The target is a LAGLIDADG homing endonuclease domain-containing protein from Bacillota, possibly just one domain of it. The binder is a 93-residue minibinder.

Target sequence: MFIHEIVGIFKDKNGALIVLESGKKIKVNVLPIQLIDSLKKHFIRPAILHHYKLPILIQDTWLQPTLSLKNKECEFINLFKITKIVQKDYGSQIYFKNYSCFISFPTNLVYRYIKRNLDFKLRISYPFE

Starting binder sequence: MDELERILFEFMRKFLKGENIDFKEFKKDLLKIVDQPWGPLELFIKINILKRFFKFLRRFERRGDRKRRKDAKKAIDIVKEIIKKLKKKLKKQ

Structure prediction before any mutation:
Amino acid sequence: MFIHEIVGIFKDKNGALIVLESGKKIKVNVLPIQLIDSLKKHFIRPAILHHYKLPILIQDTWLQPTLSLKNKECEFINLFKITKIVQKDYGSQIYFKNYSCFISFPTNLVYRYIKRNLDFKLRISYPFE
Amino acid sequence: MDELERILFEFMRKFLKGENIDFKEFKKDLLKIVDQPWGPLELFIKINILKRFFKFLRRFERRGDRKRRKDAKKAIDIVKEIIKKLKKKLKKQ
Repeated sequence: MFIHEIVGIFKDKNGALIVLESGKKIKVNVLPIQLIDSLKKHFIRPAILHHYKLPILIQDTWLQPTLSLKNKECEFINLFKITKIVQKDYGSQIYFKNYSCFISFPTNLVYRYIKRNLDFKLRISYPFE
Repeated sequence: MDELERILFEFMRKFLKGENIDFKEFKKDLLKIVDQPWGPLELFIKINILKRFFKFLRRFERRGDRKRRKDAKKAIDIVKEIIKKLKKKLKKQ
């Protein structure tokens, strides 16, 4: 399984549902945070401190936590795979190429997280001098 | 890799190494990006990529050797124009 194909890692009972760009779904018997922790030694974390929900980089893939990393309900989304965001009454409907889901974030917050993820990605891509 | 990112990455490689930069080709490549039928989310992303690149260039406008300062100034003018065009497209949607 290639991590760059993941659009999201969602909570599924006491496990996780990994969704790929193709729409393929993979169920695993560990929570999303447990899956991320098993890959933790490969994480690159930005030096920006004290802000929960910082994006996590695994190989070449950026994943945004939806909650505190201590929360068992925390999910992870590749915000760069989003193709469309639609405002709903109490959140947003998020579309990927072959999947969609609802999140409890208003659309302006989703755009803010996309911008933050992009700033981190570009910081790594454009090393300071 | 996103086509805009590739264009900016190639520019940055030449810029940091002090190589000669074809600004006409750079602007032409960026104008091709503007001309594509982007949706609102795609426009938002591209505008923010360019804003980040603009901030990077501004650092070299005030510091760096003569060549980098000169090249940064030229690139800033082009990037400002492209951001303006993309923002106009976003506003029309």

The site on the target is mostly one helix, from Y111 to S125, followed by the loop residues Y126, P127, F128 and E129, with I82, T83, K84 and I85 at one edge. It mixes greasy residues (I114, L118, L122, F128) with charged ones (K115, D119, K121, R123, E129). The starting binder meets it with helix 1 and helix 3. On helix 1, E5 pairs its negative charge with the target's K121, while F9 and M12 lie against Y126. On helix 3, L41, F44, I45, N48, I49 and R52 run along the target's helix.

Structures and binding outcomes alike are computed by a structure prediction model; nothing here was measured in a lab. Each mutant is compared with the baseline, meaning the best design so far, and a substitution is kept only if it gives a new best.

### Trial 1: F56I

Q: F56 sits on the binder's helix 3 and has no steady contact with the target. The substitution trades its aromatic ring for a smaller, branched aliphatic chain. Does F56I reduce binding to the target?

A: No, it is predicted to increase it, and I56 enters the baseline. The new side chain rests against the target's F128 and E129, and the binder's F9 also reaches F128, although M12 loses Y126. A likely reason is that the smaller greasy chain fits beside F128 where the bulkier ring did not settle.

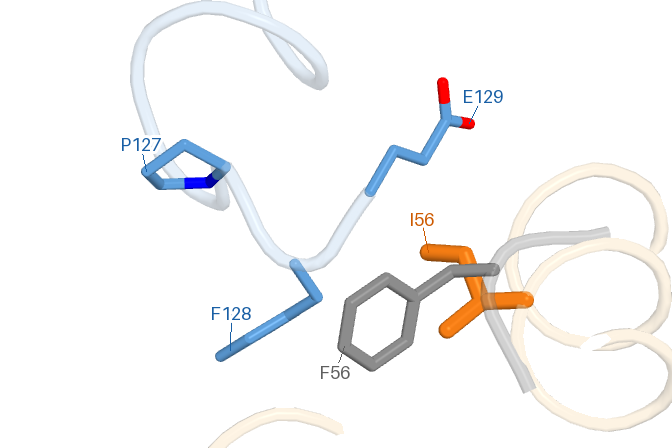
Close-up of F56I, with the old side chain in gray, the new one in orange and the target's P127, F128 and E129 in blue. Throughout, dashed lines are the polar contacts of just the one model drawn; the text counts only contacts that most of the models share.

### Trial 2: F44E

Q: F44, on helix 3, lies against the target's Y111 and K115. Glutamate would replace the ring with a negative charge. Will F44E let the binder engage the target more strongly?

A: No, the prediction is far less strongly, so F44 stays. The model no longer settles on a reliable placement, so there are no new contacts to interpret. Glutamate might have been expected to attract K115, but losing the greasy aromatic surface beside Y111 probably costs more.

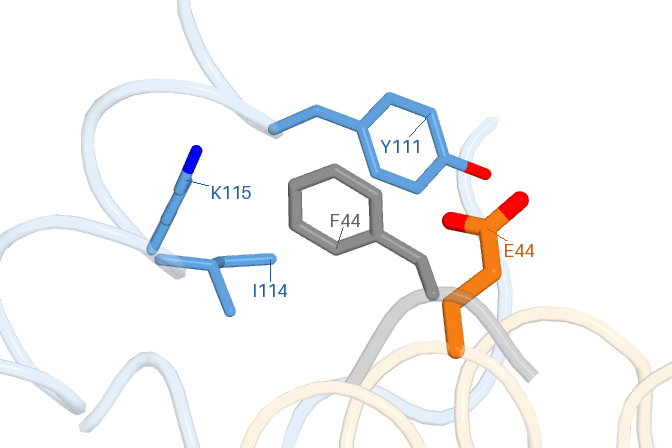
Close-up of F44E, with the target's Y111, I114 and K115.

### Trial 3: E5Y/F60V

Q: E5, on helix 1, forms a salt bridge with the target's K121. F60, near the end of helix 3, has no steady contact. This mutant changes both, to tyrosine and valine. Does E5Y/F60V favour binding or disfavour it?

A: It disfavours it, by a large predicted margin, and the baseline is unchanged. Again the model gives no dependable pose, so neither new side chain can be assigned a contact. Tyrosine cannot replace glutamate's negative charge opposite K121, which may be part of the problem, but the two substitutions arrive together and their shares cannot be separated.

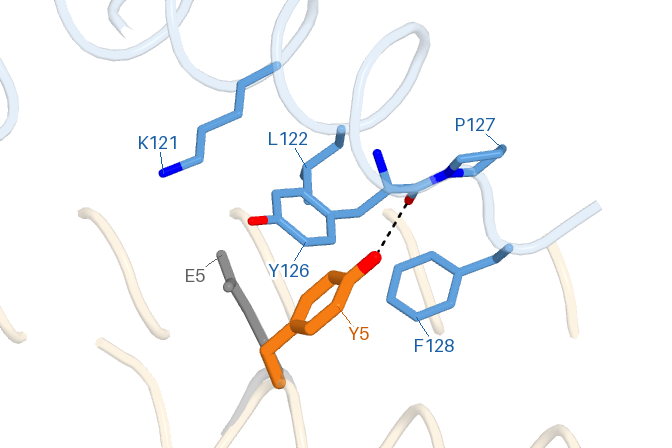
Close-up of E5Y, with the target's K121, L122, Y126, P127 and F128.

### Trial 4: F53T

Q: F53 is on helix 3 and makes no steady contact with the target. Threonine is smaller and carries a hydroxyl. So if I introduce F53T, does binding go down?

A: No, it is predicted to go up, and T53 joins the baseline. T53 both hydrogen-bonds to the target's Y126 and lies against it, and the binder's L8 and M12 now touch Y126 too. R52 gives up a salt bridge with E129. The small polar side chain seems better suited than a large ring to a place beside a tyrosine.

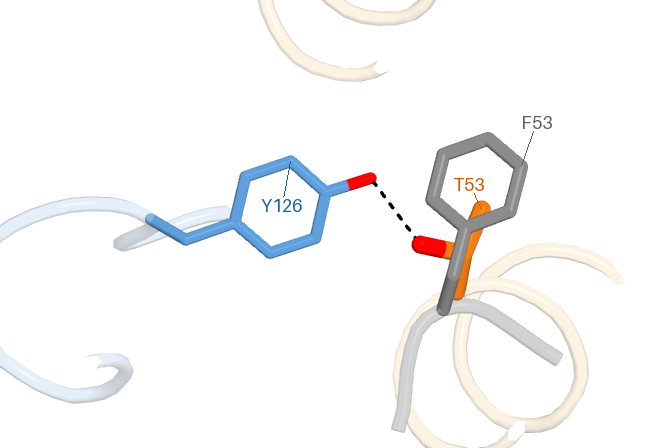
Close-up of F53T, with the target's Y126.

### Trial 5: K55R

Q: K55 is also on helix 3, with no steady contact to the target. Arginine keeps the positive charge but is larger. Does K55R improve binding to the target?

A: No, it is predicted to make binding worse, so K55 remains. R55 makes no steady contact either, and no other contact changes. The contacts therefore leave this result unexplained.

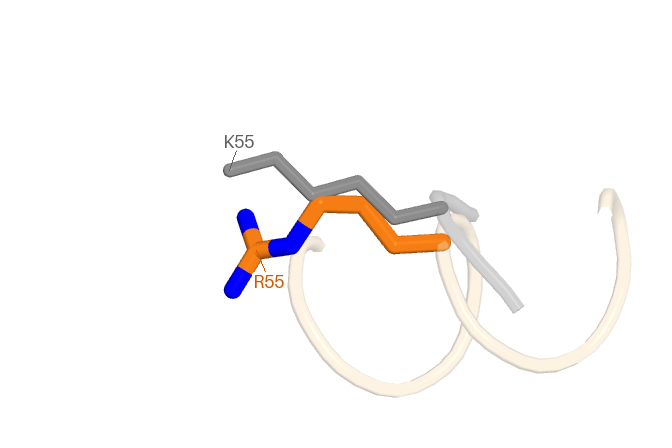
Close-up of K55R, where no target residue is close enough to be drawn.

### Trial 6: F44W

Q: Position 44 comes up again, this time keeping an aromatic side chain. F44 still lies against the target's Y111 and K115, and tryptophan is larger. We would like to know, if possible, whether the F44W variant should be considered a downgrade from the baseline.

A: Yes, a predicted downgrade, and F44 stays. Yet W44 keeps both partners and adds I114, while R52 regains its contact and salt bridge with E129. Judged by contacts alone, this mutant looks richer, so they do not explain the loss.

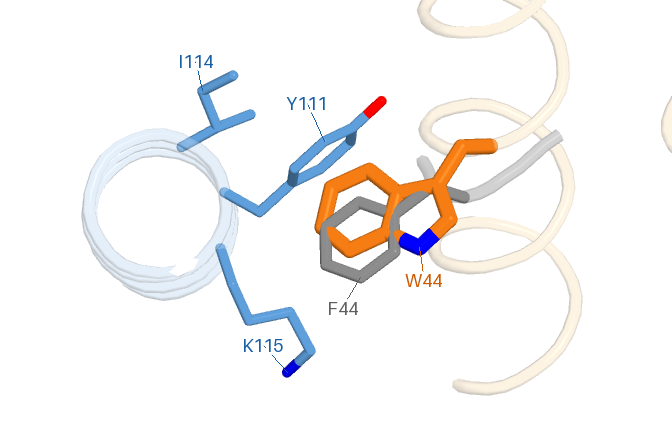
Close-up of F44W, with the target's Y111, I114 and K115.

### Trial 7: M12A/N48T

Q: M12, on helix 1, touches the target's Y126 and F128. N48, on helix 3, touches K115. One mutant shortens the first to alanine and swaps the second for threonine. Does M12A/N48T reduce binding to the target?

A: No, the model expects an increase, and both substitutions are carried forward. A12 now meets P127 and F128, and T48 keeps K115 while adding L118. F9 gains L122, S125 and P127 but loses F128, and I45 loses L118. The smaller residue at 12 may leave more room for F9, though the pair was tested only together and the credit cannot be divided.

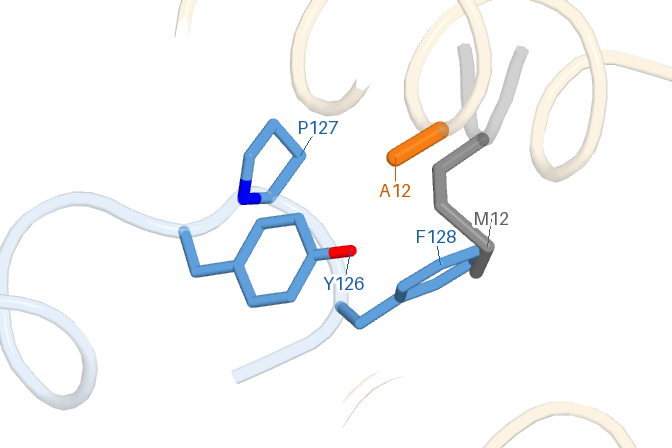
Close-up of M12A, with the target's Y126, P127 and F128.

### Trial 8: E5H/F44E

Q: E5 still holds its salt bridge with the target's K121, and F44 lies against Y111. This mutant puts histidine at 5 and glutamate at 44. Will E5H/F44E let the binder engage the target more strongly?

A: No, far less strongly, according to the prediction, and the baseline stands. No trustworthy pose emerges, so the new contacts are unknown. F44E was already very damaging by itself on an earlier baseline, and may account for much of this. What E5H adds is unclear, though it does remove the negative charge facing K121.

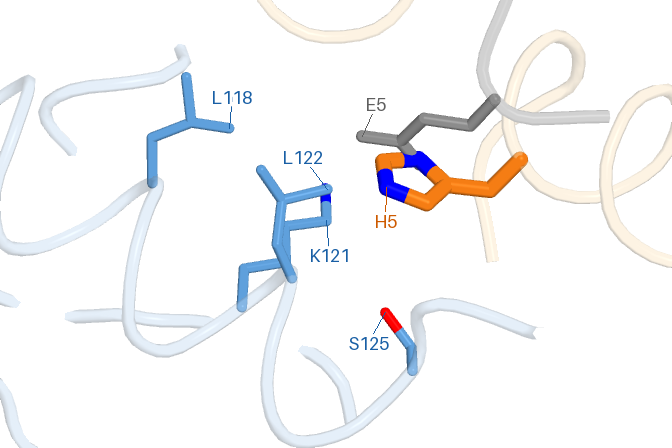
Close-up of E5H, with the target's L118, K121, L122 and S125.

### Trial 9: F60Y

Q: F60, on helix 3, now lies against the target's F128. Tyrosine keeps the ring and adds a hydroxyl. Does F60Y favour binding or disfavour it?

A: Neither, it seems: predicted binding is about the same, and F60 stays. Y60 keeps the contact with F128, and I56 picks up Y126. Since the aromatic ring is preserved, a similar result is reasonable.

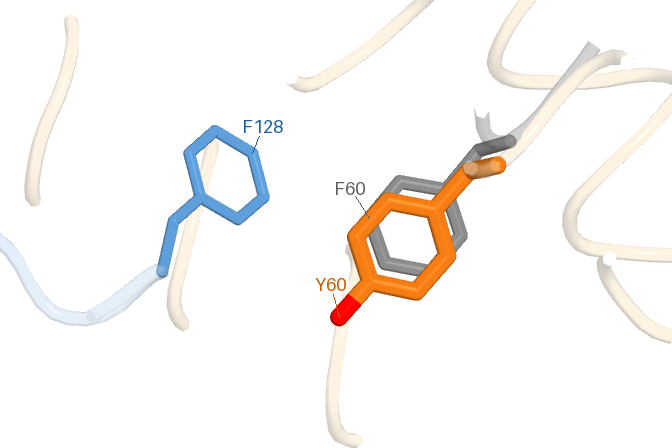
Close-up of F60Y, with the target's F128.

### Trial 10: L57F

Q: L57, on helix 3, only just reaches the target's F128. Phenylalanine offers a larger, aromatic surface. So if I introduce L57F, does binding go down?

A: Yes, it is predicted to drop, and L57 is retained. F57 does make fuller contact with F128, L41 gains T83 and I56 gains Y126. But F11 loses F128 and T48 loses K115. The larger ring may be displacing neighbours that were already well placed.

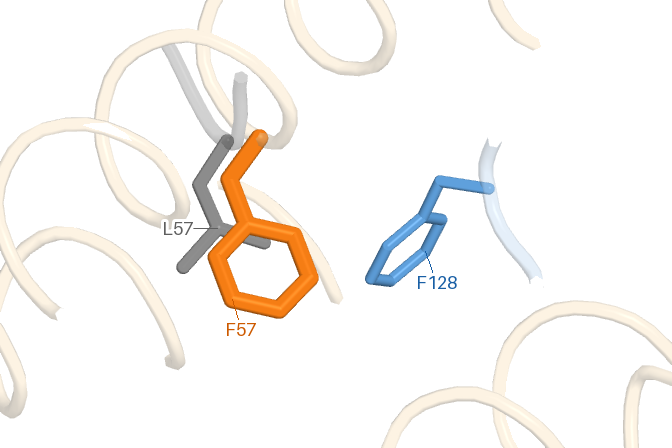
Close-up of L57F, with the target's F128.

### Trial 11: A12M/I49T

Q: A12, on helix 1, touches the target's P127 and F128. I49, on helix 3, touches L118. This mutant restores methionine at 12 and places the more polar threonine at 49. Does A12M/I49T improve binding to the target?

A: No, it is predicted to make binding much worse, so A12 and I49 stay. M12 shifts to Y126, giving up P127 and F128, and T49 touches L122 instead of L118. L8, F9 and F11 each lose a loop contact, despite gains by L41, I45 and I56. Extra bulk at 12 and added polarity at 49 could both hurt, but nothing here separates them.

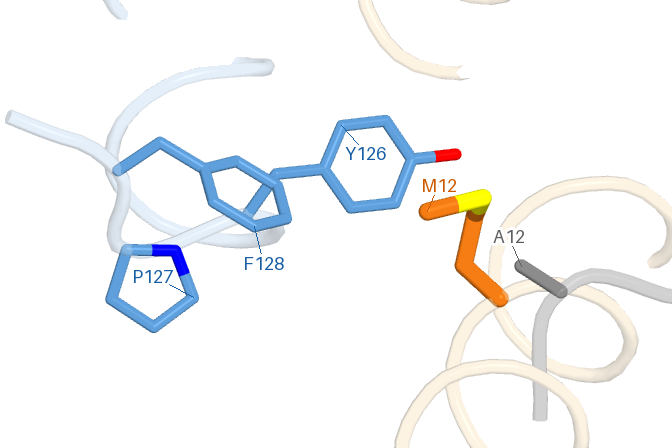
Close-up of A12M, with the target's Y126, P127 and F128.

### Trial 12: L16A

Q: L16 is one helical turn beyond A12 on helix 1 and lies against the target's P127 and F128. Alanine is much smaller. We would like to know, if possible, whether the L16A variant should be considered a downgrade from the baseline.

A: No, a predicted upgrade, and A16 is kept. It touches F128 and E129, while A12 gains Y126, L41 gains T83 and I45 gains L118. On the other side, R52 loses salt bridges with D119 and E129, and L41 loses I114. A smaller side chain may let helix 1 sit more comfortably against the loop.

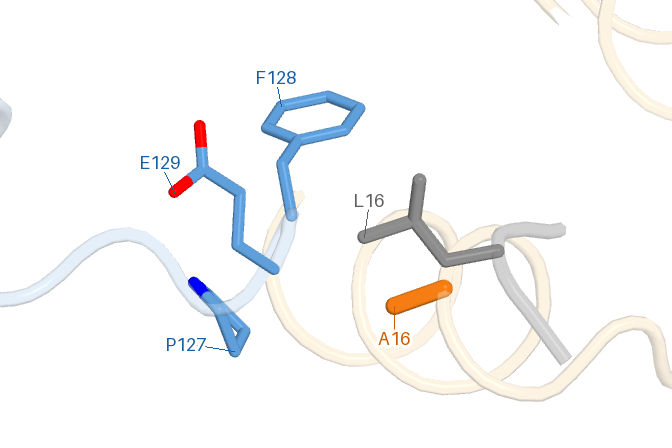
Close-up of L16A, with the target's P127, F128 and E129.

### Trial 13: R59E/F60Y

Q: R59, on helix 3, has no steady contact with the target, while its neighbour F60 lies against F128. This mutant reverses the charge at 59 and puts tyrosine at 60. Does R59E/F60Y reduce binding to the target?

A: No, predicted binding holds at about the same level, and the baseline does not change. E59 remains without a steady contact. Y60 stays against F128 and its side chain hydrogen-bonds to that residue's backbone. The extra bond brings no visible gain, in keeping with the neutral result for F60Y alone.

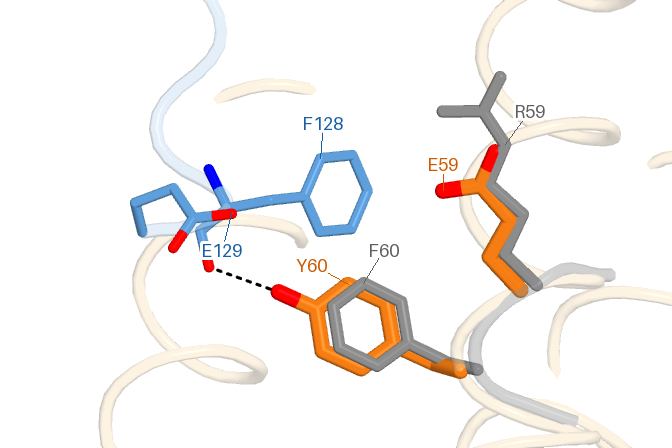
Close-up of R59E/F60Y, with the target's F128 and E129.

### Trial 14: F44W

Q: Tryptophan returns at position 44, now on a baseline that also carries A12, T48 and A16. F44 still touches the target's Y111 and K115. Will F44W let the binder engage the target more strongly?

A: No, less strongly, the model predicts, and F44 stays. W44 again adds I114. E5 gains contact with Y126, including a hydrogen bond from its backbone, and F60 gains E129. However, F9 loses L122, F15 loses F128 and T53 loses its hydrogen bond to Y126. Those losses may outweigh the extra surface of the larger ring.

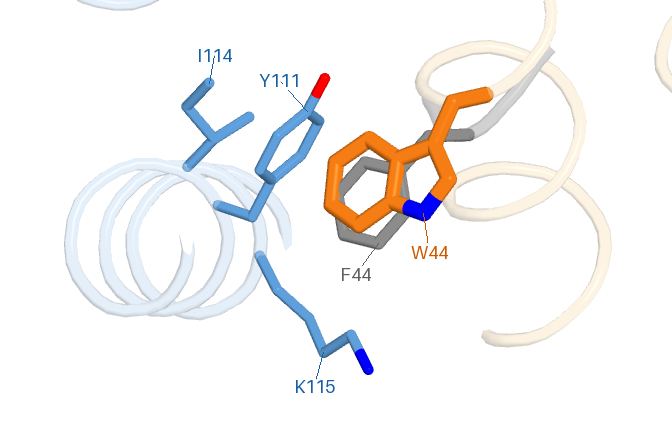
Close-up of F44W on the later baseline, with the target's Y111, I114 and K115.

### Trial 15: F44W/R52I

Q: The same tryptophan now comes with a second change on helix 3. R52 lies against the target's L122, but its positive charge is close to that of R123. Isoleucine is greasy and uncharged. Does F44W/R52I favour binding or disfavour it?

A: It favours it, by prediction, and both substitutions enter the baseline. W44 touches Y111, I114 and K115; I52 touches L118, D119 and L122. I56 gains L122 and R123, while L8 and F9 lose some contacts. F44W alone was worse on this same baseline, so R52I more than makes up for it here, probably by removing a like-charge clash and adding greasy surface near two leucines. R52I alone remains untested.

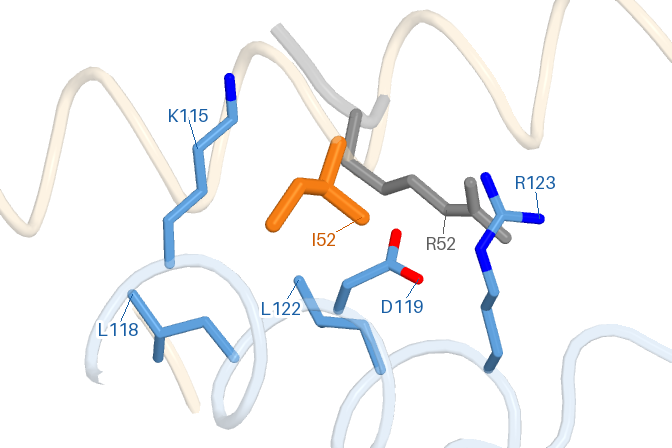
Close-up of R52I, with the target's K115, L118, D119, L122 and R123.

### Trial 16: F11P/I52V

Q: F11, on helix 1, lies against the target's F128, and I52 touches L118, D119 and L122. This mutant introduces proline at 11 and the slightly smaller valine at 52. So if I introduce F11P/I52V, does binding go down?

A: Yes, it is predicted to drop sharply, and the baseline is retained. The binder shifts on the target. P11 has no steady contact, V52 keeps only L122, and A12 loses both P127 and F128. Proline fits poorly inside a helix, so it is a plausible main cause, but valine's share is not isolated.

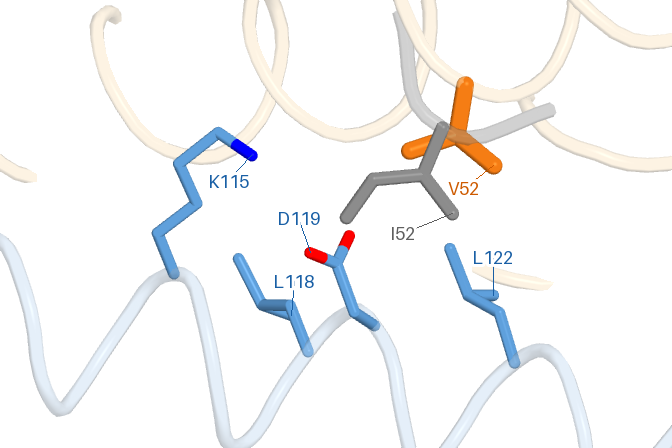
Close-up of I52V, with the target's K115, L118, D119 and L122.

### Trial 17: R13K

Q: R13, on helix 1, makes only marginal contact with the target's P127. Lysine keeps the positive charge. Does R13K improve binding to the target?

A: No, it is predicted to be roughly neutral, and R13 stays. K13 makes firmer contact with P127, but this brings no clear benefit. With the charge unchanged, a small effect is unsurprising.

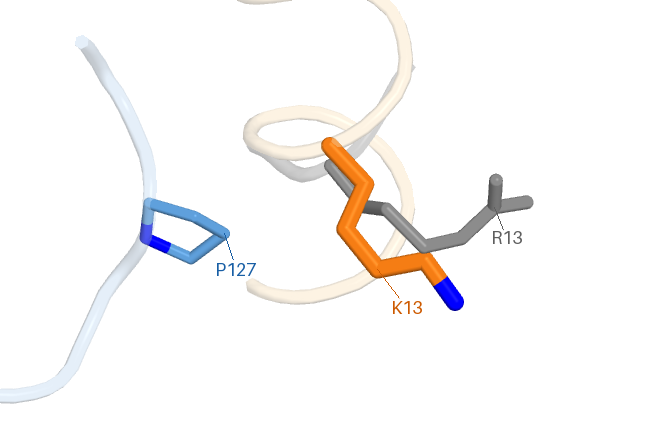
Close-up of R13K, with the target's P127.

### The best design

The overall best is the mutant from trial 15, which combines M12A, L16A, F44W, N48T, R52I, F53T and F56I. It is predicted to bind far better than the starting design.

Final binder sequence: MDELERILFEFARKFAKGENIDFKEFKKDLLKIVDQPWGPLELWIKITILKITFKILRRFERRGDRKRRKDAKKAIDIVKEIIKKLKKKLKKQ

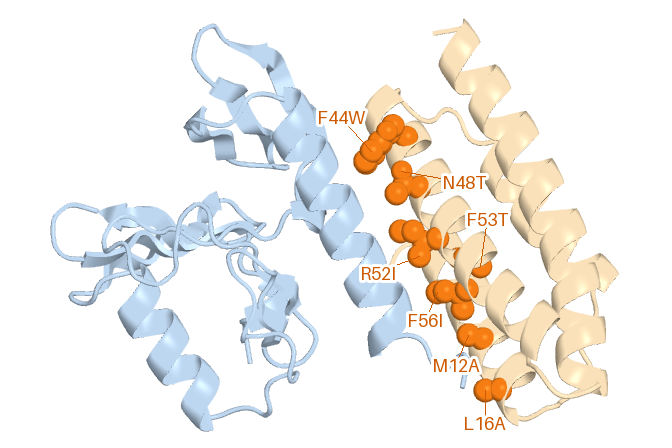
The whole final complex, with the target in pale blue, the binder in pale orange and the side chains that differ from the start as orange spheres.

### What this target wants from a binder

The predictions favor a largely greasy helix 3 along the target's helix. At 44 they favor an aromatic side chain against Y111 and K115: glutamate fails badly, and tryptophan helps only when isoleucine is at 52. Position 52 suits a greasy residue near L118 and L122, away from a like charge at R123. L41 and I49 fill out this surface, though the one test of threonine at 49 was paired with another change. Threonine at 48 looks suitable, with the same caution. Isoleucine at 56 is favored, leucine at 57 is preferred to phenylalanine, and either phenylalanine or tyrosine serves at 60.

On helix 1, the predictions favor small residues facing the loop. Alanine at 16 is supported by a single change; alanine at 12 is supported only by paired ones. F9 and F11 supply aromatic contacts with the loop, and E5 supplies a negative charge for K121. Both replacements of E5 came with large losses, but never alone.

What to avoid, then, is a charge in place of the ring at 44, proline within helix 1, and added bulk where the fit is already close. More contacts do not guarantee a better prediction, as tryptophan at 44 and phenylalanine at 57 both show.